User: The target is a YdhG-like domain-containing protein from Hyphomicrobiales.

Target sequence: MSRFDRDLDDLLARRPPGVATMSRALIATLRDIRPDLDATVRLGWGSVNFTHPRLGYLCCVYPGKEHAALVFADGRLLDHPRLVDDDKVKRVRWIPFAPGEAIPVDDIAILLAEAIALRS

Starting nanobody, numbered sequentially: QVQLVESGGGLVQAGGSLRLSCAASGFTFRLYVMAWFRRAPGKEREFVAYINPEGDLTEYTDSVKGRFTISRDHAKNTVSLQMNSLRPEDTAVYYCAKFHVLARDEDIYWGQGTRVTVSA

Folding the sequences together gives this model.
Amino acid sequence: MSRFDRDLDDLLARRPPGVATMSRALIATLRDIRPDLDATVRLGWGSVNFTHPRLGYLCCVYPGKEHAALVFADGRLLDHPRLVDDDKVKRVRWIPFAPGEAIPVDDIAILLAEAIALRS
Amino acid sequence: QVQLVESGGGLVQAGGSLRLSCAASGFTFRLYVMAWFRRAPGKEREFVAYINPEGDLTEYTDSVKGRFTISRDHAKNTVSLQMNSLRPEDTAVYYCAKFHVLARDEDIYWGQGTRVTVSA
Repeated sequence: MSRFDRDLDDLLARRPPGVATMSRALIATLRDIRPDLDATVRLGWGSVNFTHPRLGYLCCVYPGKEHAALVFADGRLLDHPRLVDDDKVKRVRWIPFAPGEAIPVDDIAILLAEAIALRS
Repeated sequence: QVQLVESGGGLVQAGGSLRLSCAASGFTFRLYVMAWFRRAPGKEREFVAYINPEGDLTEYTDSVKGRFTISRDHAKNTVSLQMNSLRPEDTAVYYCAKFHVLARDEDIYWGQGTRVTVSA
């Protein structure tokens, strides 16, 4: 069992099973789309961060009490109808996923490509 | 507009206690990380403690672990810092801060601060 797997288990043990399952599905989706991103569990922050080796942090999976959120560091500059736009957040935007929700793989792939392009 | 108003600072003898409070308004309080930072005379602002949106994850700088406790109250939209066993090196202006996960330093919202003076 890798350090990542152990830390992920520890992180997700704090959350309802449905959120834990959704979080794992989101992580797997991100890894399938962009295997070049470095995934790191941040136990102190309660997130799984995805970092481009050259461009830095792009996004994270944040397991909450009711939803697993896909959070974009430059989300203000992205455009998608599911991005939550709380006008009291400067740059970060997120998509909340309830347990059992379908994951829009193609939309996520586009958002990741755009996030990378913004930094390139 | 975001407002963070700190209170509870003052003069206290070493070994004493203070409780700081931060009243938050102008945003959906439960969506954000809340934190305390401090600035000692002649120094840069430094991290003290944070609490995640759900209130079940906290982190502290090493020098305050076991002495300070951060908490939040979603009903009152407040974040608090209980400071026990105070030392002269805790003397600083204490700032309430609000940010989202993955936020950069320039995206943090700051209060005006409350002064804490710990006399020998």

Model: The structures and binding effects that follow may be plausible, but all are computed, not measured.

User: What does valine in place of the nanobody's Leu102 do?

Model: Leu102, in CDR3, rests against the target's Tyr57, Cys59, Cys60, Val71 and Ala73. The change brings a large predicted gain, and this mutant becomes the template for further changes. Valine keeps those neighbours and adds target Val92. The pose shifts, letting binder Asn52 pair backbones with target Gly44, so the shorter side chain probably allows better seating on this largely hydrophobic patch.

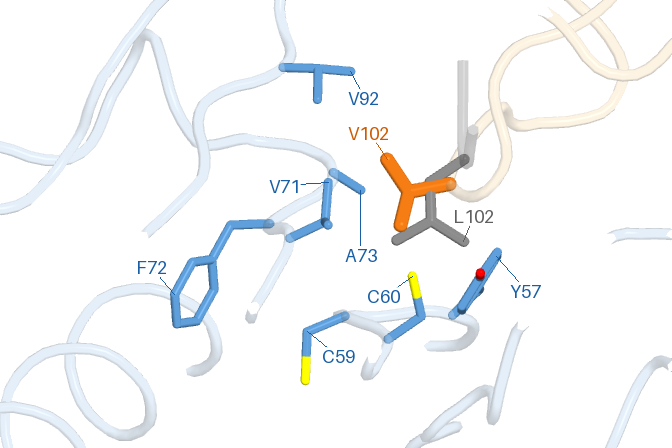
Valine (orange) in place of Leu102 (gray), with target residues in blue, including Cys60, Val71, Ala73 and Val92. Throughout, dashed lines are the polar contacts of just the one model drawn; the text follows the consensus of the predictions, so the two can differ.

User: And aspartate in place of Asn52?

Model: Besides its backbone hydrogen bond to Gly44, this CDR2 residue touches target Trp45. Predicted affinity falls sharply. Aspartate trades both contacts for a salt bridge with target Lys65, and the pose shifts. The charge may draw the loop away from Gly44 and Trp45.

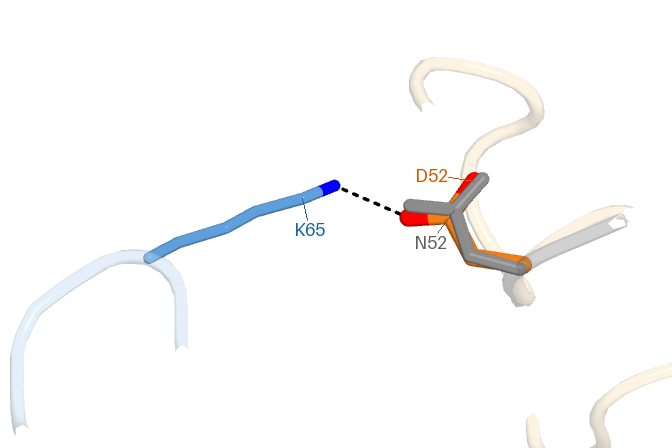
Aspartate in place of Asn52 near target Lys65, with the old binder laid onto the new pose.

User: What about tyrosine in place of Asp107?

Model: Asp107, in CDR3, only grazes target Arg91. The mutant is expected to be a weaker binder. Tyrosine lies against Arg91 and hydrogen-bonds to it, but binder Val101 and Val102 lose contact with target Trp45 and Val92, respectively. That central packing may be worth more than the added bond.

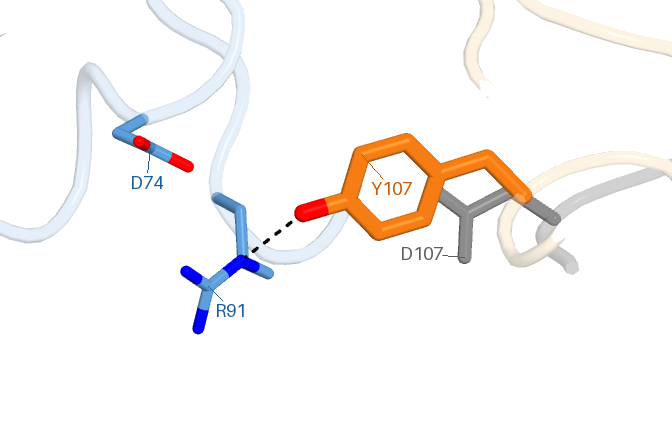
Tyrosine in place of Asp107, with target Asp74 and Arg91.

User: How does tryptophan in place of Asp56 fare?

Model: Asp56, in CDR2, forms a salt bridge with target Arg15 and a backbone hydrogen bond to target Arg14. There is a large predicted loss. No reliable pose emerges, so the new contacts are unknown, but a bulky neutral ring seems a poor substitute for an acid beside two arginines.

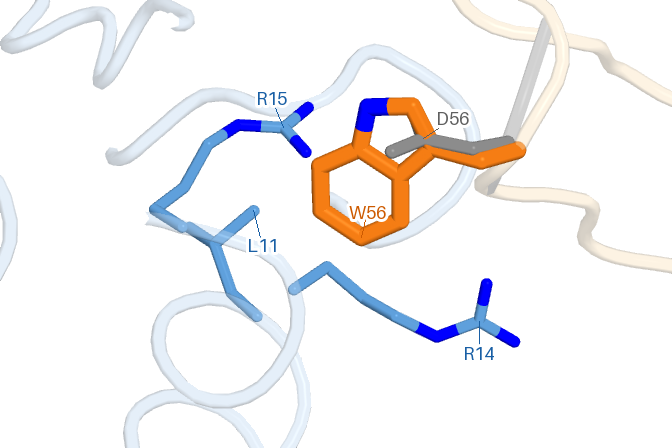
Tryptophan in place of Asp56, laid onto the earlier pose beside target Leu11, Arg14 and Arg15.

User: What happens with isoleucine in place of Val101?

Model: Val101, in CDR3, sits against the target's Trp45, Cys60 and Tyr62, and its backbone bonds to target Tyr57. Predicted affinity falls steeply, and the mutant cannot be placed with confidence. Isoleucine is just one carbon larger, which suggests there is little spare room.

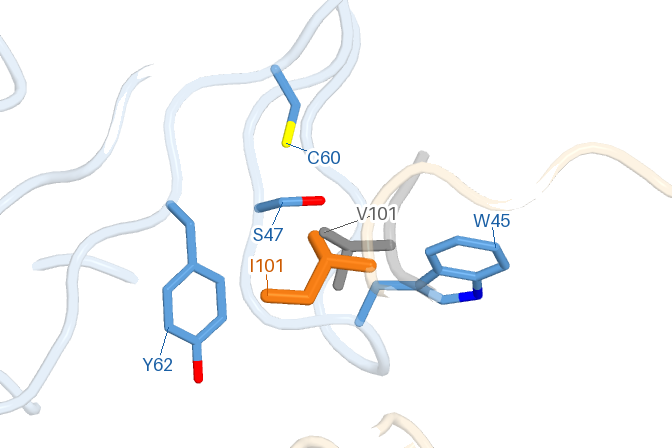
Isoleucine in place of Val101, among target Trp45, Ser47, Cys60 and Tyr62.

User: And aspartate in place of Val33?

Model: Val33, in CDR1, leans on target Trp45. This mutant is expected to be a much weaker binder. Its position on the target is uncertain; a likely cause is the cost of stripping water from a carboxylate to set it against an aromatic ring.

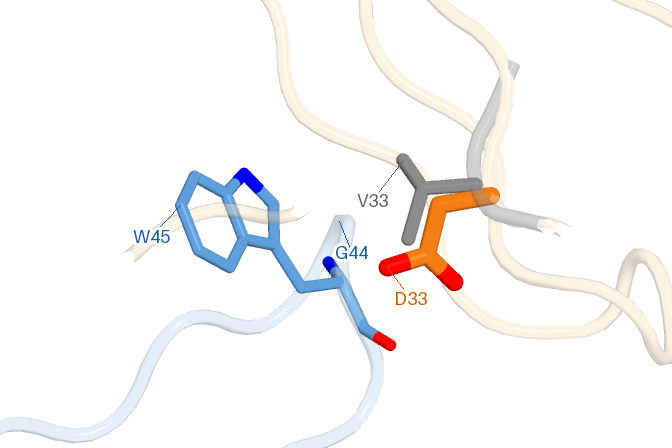
Aspartate in place of Val33, laid onto the earlier pose beside target Gly44 and Trp45.

User: What does threonine in place of Glu59 do?

Model: Glu59, in CDR2, makes a salt bridge with target Arg42 and hydrogen-bonds to the backbone of target Gly44. The result is a large predicted loss. Threonine keeps the hydrogen bond but not the bridge, and CDR3 loses contacts with target Tyr57 and Val89. Glutamate's reach and charge may both help position the binder.

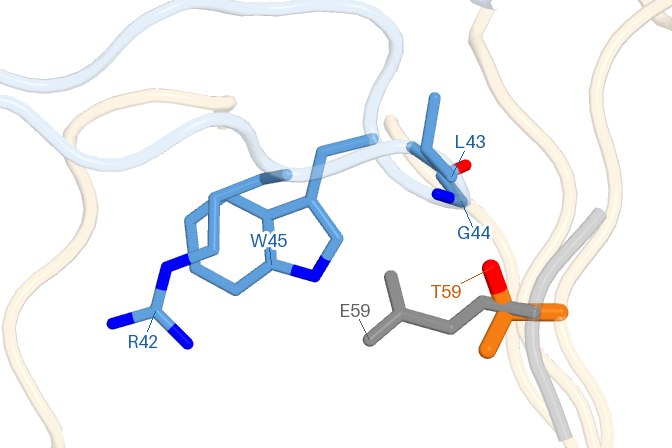
Threonine in place of Glu59, with target Arg42, Leu43, Gly44 and Trp45.

User: How about glutamine in place of Arg104?

Model: Arg104, in CDR3, pairs with target Asp74 but lies near the like charges of target Arg91 and Arg119. Predicted affinity falls. Glutamine bonds to the backbone of target Tyr57, and binder Asp107 gains a salt bridge with Arg91. The Asp74 bridge apparently outweighs both these additions and any relief from repulsion.

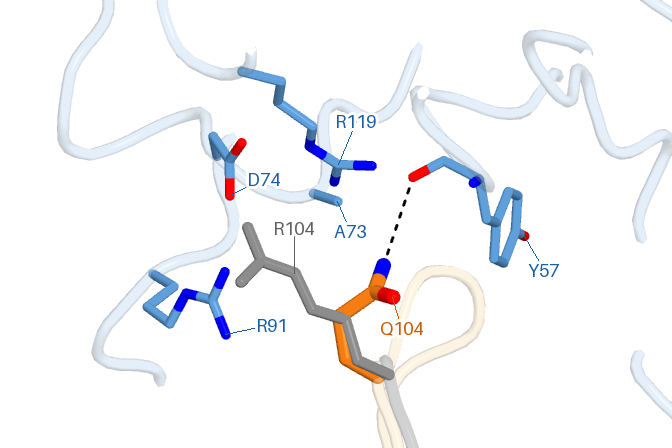
Glutamine in place of Arg104, with target Tyr57, Asp74, Arg91 and Arg119.

User: And histidine in place of Tyr50?

Model: Tyr50, in CDR2, covers target Gly44 and Trp45. A much weaker binder is expected. Histidine touches the same pair, so the local contacts do not explain the result. Its smaller ring may support the pose less well, since links to target Arg42, Tyr57 and Val89 disappear elsewhere.

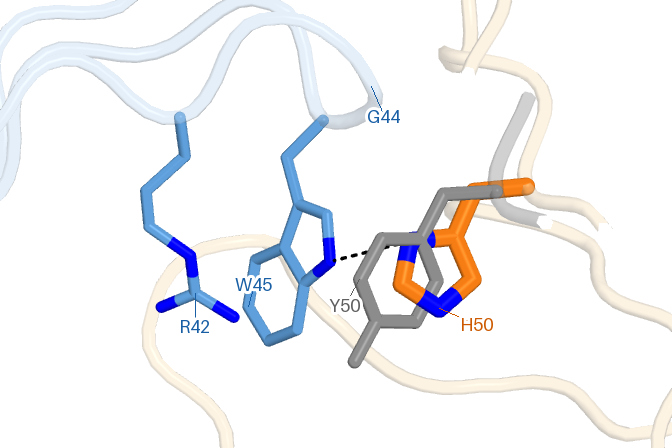
Histidine in place of Tyr50, with target Arg42, Gly44 and Trp45.

User: What about phenylalanine in place of Leu31?

Model: Leu31, in CDR1, has no consistent target contact in the template. Predicted affinity rises, and this mutant, which retains Val102, becomes the template. The ring reaches the target's Tyr62, Ala69, Val71 and Trp94, probably filling a hydrophobic patch that leucine leaves open. Binder Arg30 now touches Trp94 and binder His100 bonds to target Asp86, although Glu59 gives up its bridge to target Arg42.

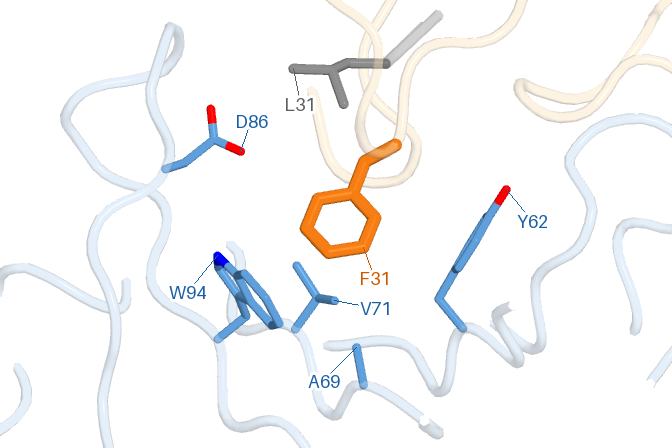
Phenylalanine in place of Leu31 near target Tyr62, Ala69, Val71 and Trp94, with the old binder laid onto the new pose.

User: How does methionine in place of Val101 fare?

Model: Val101 now contacts the target's Trp45, Ser47, Cys60 and Tyr62, with a backbone bond to target Asn49. The predicted loss is large, and there is no trustworthy pose. Flexible methionine fares like branched isoleucine, which again points to a size limit.

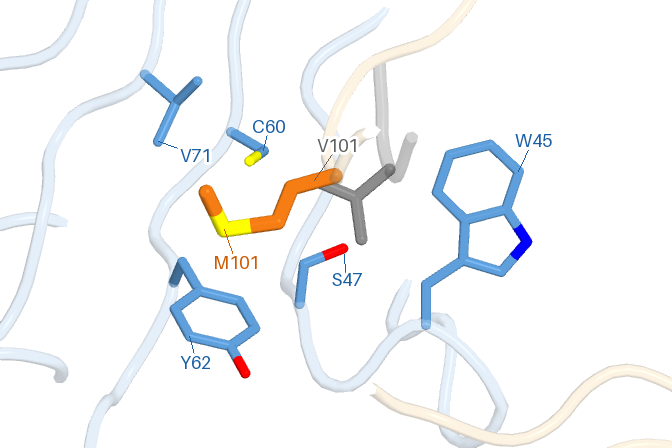
Methionine in place of Val101, among target Trp45, Ser47, Cys60, Tyr62 and Val71.

User: What does aspartate in place of Asn52 do on this template?

Model: Asn52 still pairs backbones with target Gly44 and touches Trp45. Once more, predicted affinity falls a long way. Aspartate again forms a salt bridge with target Lys65, and the binder adopts a different pose. The repeat supports the idea that an acid here favours a competing arrangement.

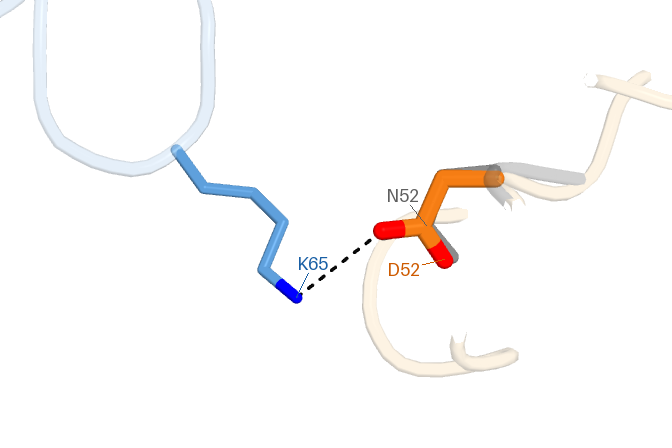
Aspartate in place of Asn52 beside target Lys65, with the old binder overlaid on the new pose.

User: And alanine in place of Leu57?

Model: This CDR2 leucine nestles among the target's helical residues Leu11, Arg14 and Leu43. The mutant is expected to be a far weaker binder, with no dependable placement. A lone methyl group is presumably too short to span those side chains.

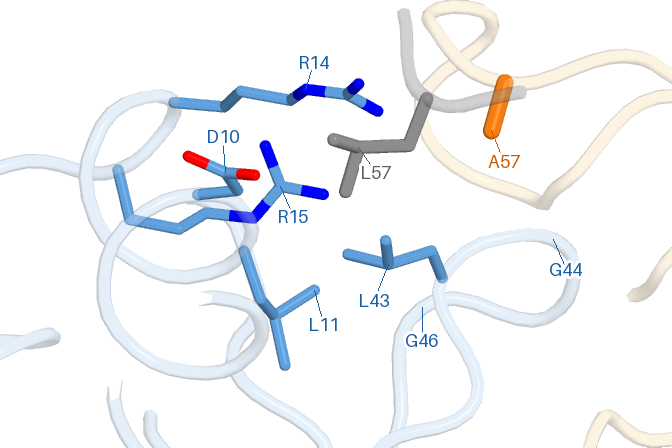
Alanine in place of Leu57, with target Leu11, Arg14, Leu43 and their neighbours.

User: What happens with proline in place of Asp56?

Model: Asp56 holds target Arg14 through its backbone and Arg15 through its charge. Predicted affinity falls heavily. Proline rests on Arg14 but makes neither bond, and binder Phe31 slips off target Tyr62 and Ala69. As with tryptophan, losing the acid is a likely cause, and proline may also constrain the loop.

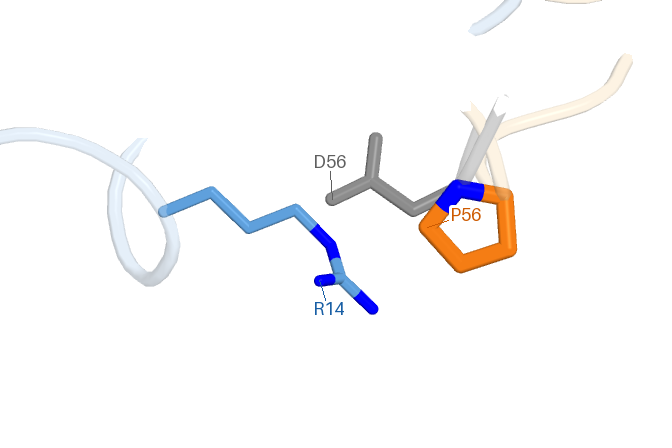
Proline in place of Asp56 near target Arg14, with the old binder laid onto the new pose.

User: How about leucine in place of Pro53?

Model: Pro53, in CDR2, lies against target Tyr62. The change gives a predicted loss. Leucine keeps that contact and adds a backbone hydrogen bond to Tyr62, but binder Phe31 parts from target Tyr62 and Ala69. The larger residue may compete with Phe31 for the same surface.

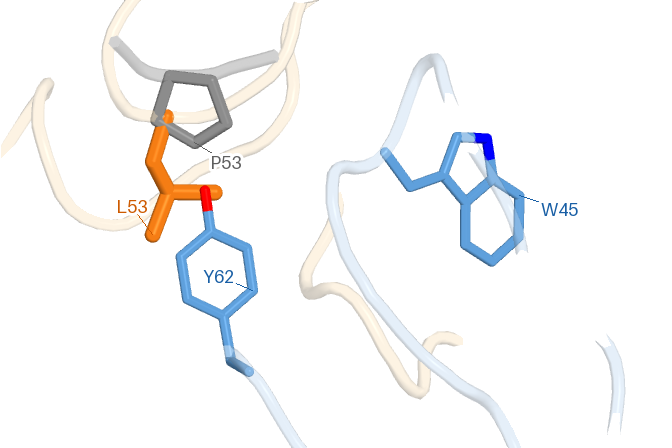
Leucine in place of Pro53, with target Trp45 and Tyr62.

User: And leucine in place of His100?

Model: His100, in CDR3, hydrogen-bonds to target Asp86 and touches target Val89 and Val92. A weaker binder is expected. Leucine retains only Val89, and the return of binder Glu59's bridge to target Arg42 does not compensate. This mixed surface seems to suit a side chain that can both pack and hydrogen-bond.

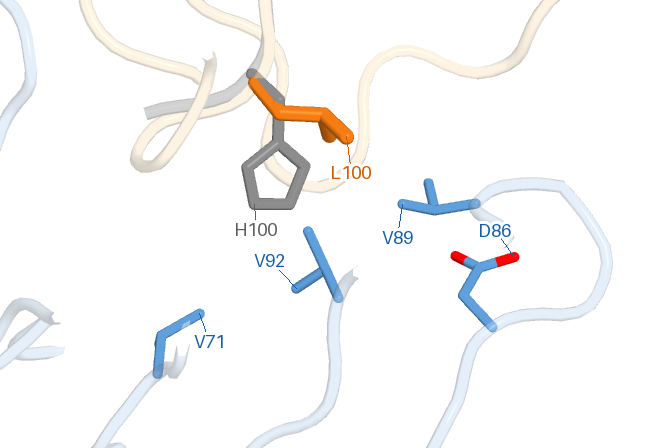
Leucine in place of His100, with target Val71, Asp86, Val89 and Val92.

User: What does threonine in place of Tyr50 do?

Model: Tyr50 still lies over target Gly44 and Trp45. A large predicted loss follows. Threonine scarcely reaches either, and binder Phe31 loses target Tyr62 and Ala69. Together with the histidine mutant, this suggests the position needs a large aromatic side chain.

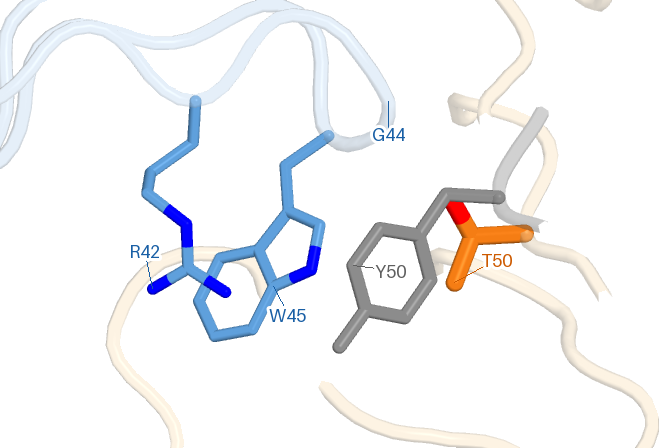
Threonine in place of Tyr50, with target Arg42, Gly44 and Trp45.

User: What about asparagine in place of Glu59?

Model: In this template, Glu59's one steady contact is its hydrogen bond to the backbone of target Gly44. Predicted affinity falls sharply. Asparagine makes no lasting contact, while binder Asn52 loses its bond to Gly44 and binder Glu54 its bridge to target Arg15. Like threonine, asparagine is shorter and neutral, so reach, charge or both probably matter even without a steady Arg42 bridge.

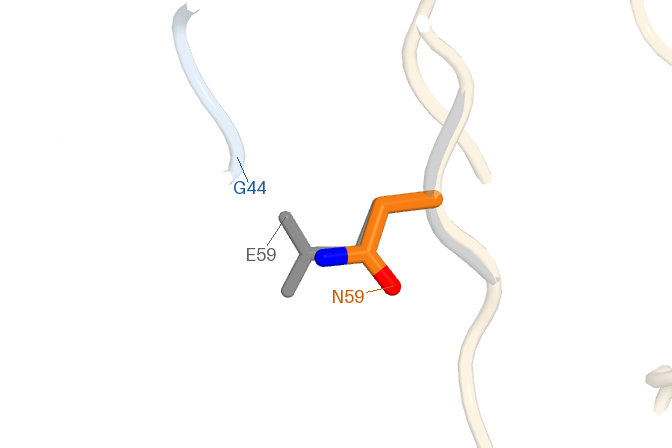
Asparagine in place of Glu59 near target Gly44, with the old binder laid onto the new pose.

User: Which design is best overall?

Model: It carries valine in place of Leu102 and phenylalanine in place of Leu31. Its interface is modelled with confidence, and it is expected to be a much stronger binder than the starting nanobody.

Final sequence: QVQLVESGGGLVQAGGSLRLSCAASGFTFRFYVMAWFRRAPGKEREFVAYINPEGDLTEYTDSVKGRFTISRDHAKNTVSLQMNSLRPEDTAVYYCAKFHVVARDEDIYWGQGTRVTVSA

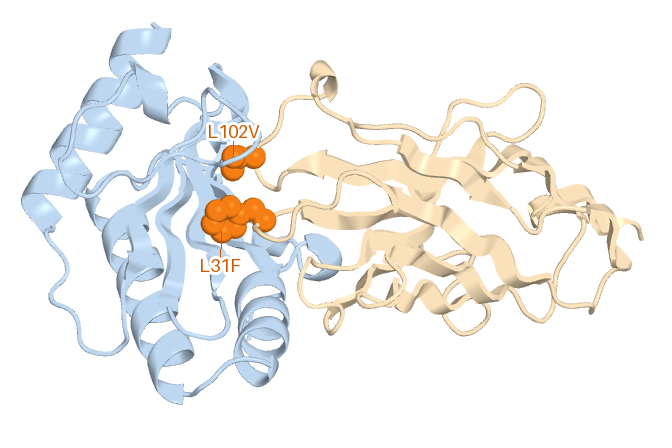
The final complex, with the target pale blue, the binder pale orange, and the changed side chains Phe31 and Val102 as orange spheres.

User: What does this target want from a binder?

Model: The predictions favour closely sized hydrophobic residues against the target's strands: valines at binder positions 101 and 102, and phenylalanine at 31 reaching target Tyr62 and Trp94. Around target Gly44 and Trp45, they favour the binder's nonpolar Val33, large aromatic Tyr50 and neutral Asn52. Compact Pro53 suits target Tyr62, and Leu57 supplies bulk against the target's helices.

The preferred polar contacts join binder Asp56 to target Arg15, Glu59 to the target's Gly44 backbone, His100 to target Asp86, and Arg104 to target Asp74.

The predictions argue against enlarging binder position 101, putting aspartate at 33 or 52, shrinking 50 or 57, and removing the charges at 56, 59 or 104. Added bulk at 53 or 107 is also disfavoured: each gains a hydrogen bond while packing is lost elsewhere.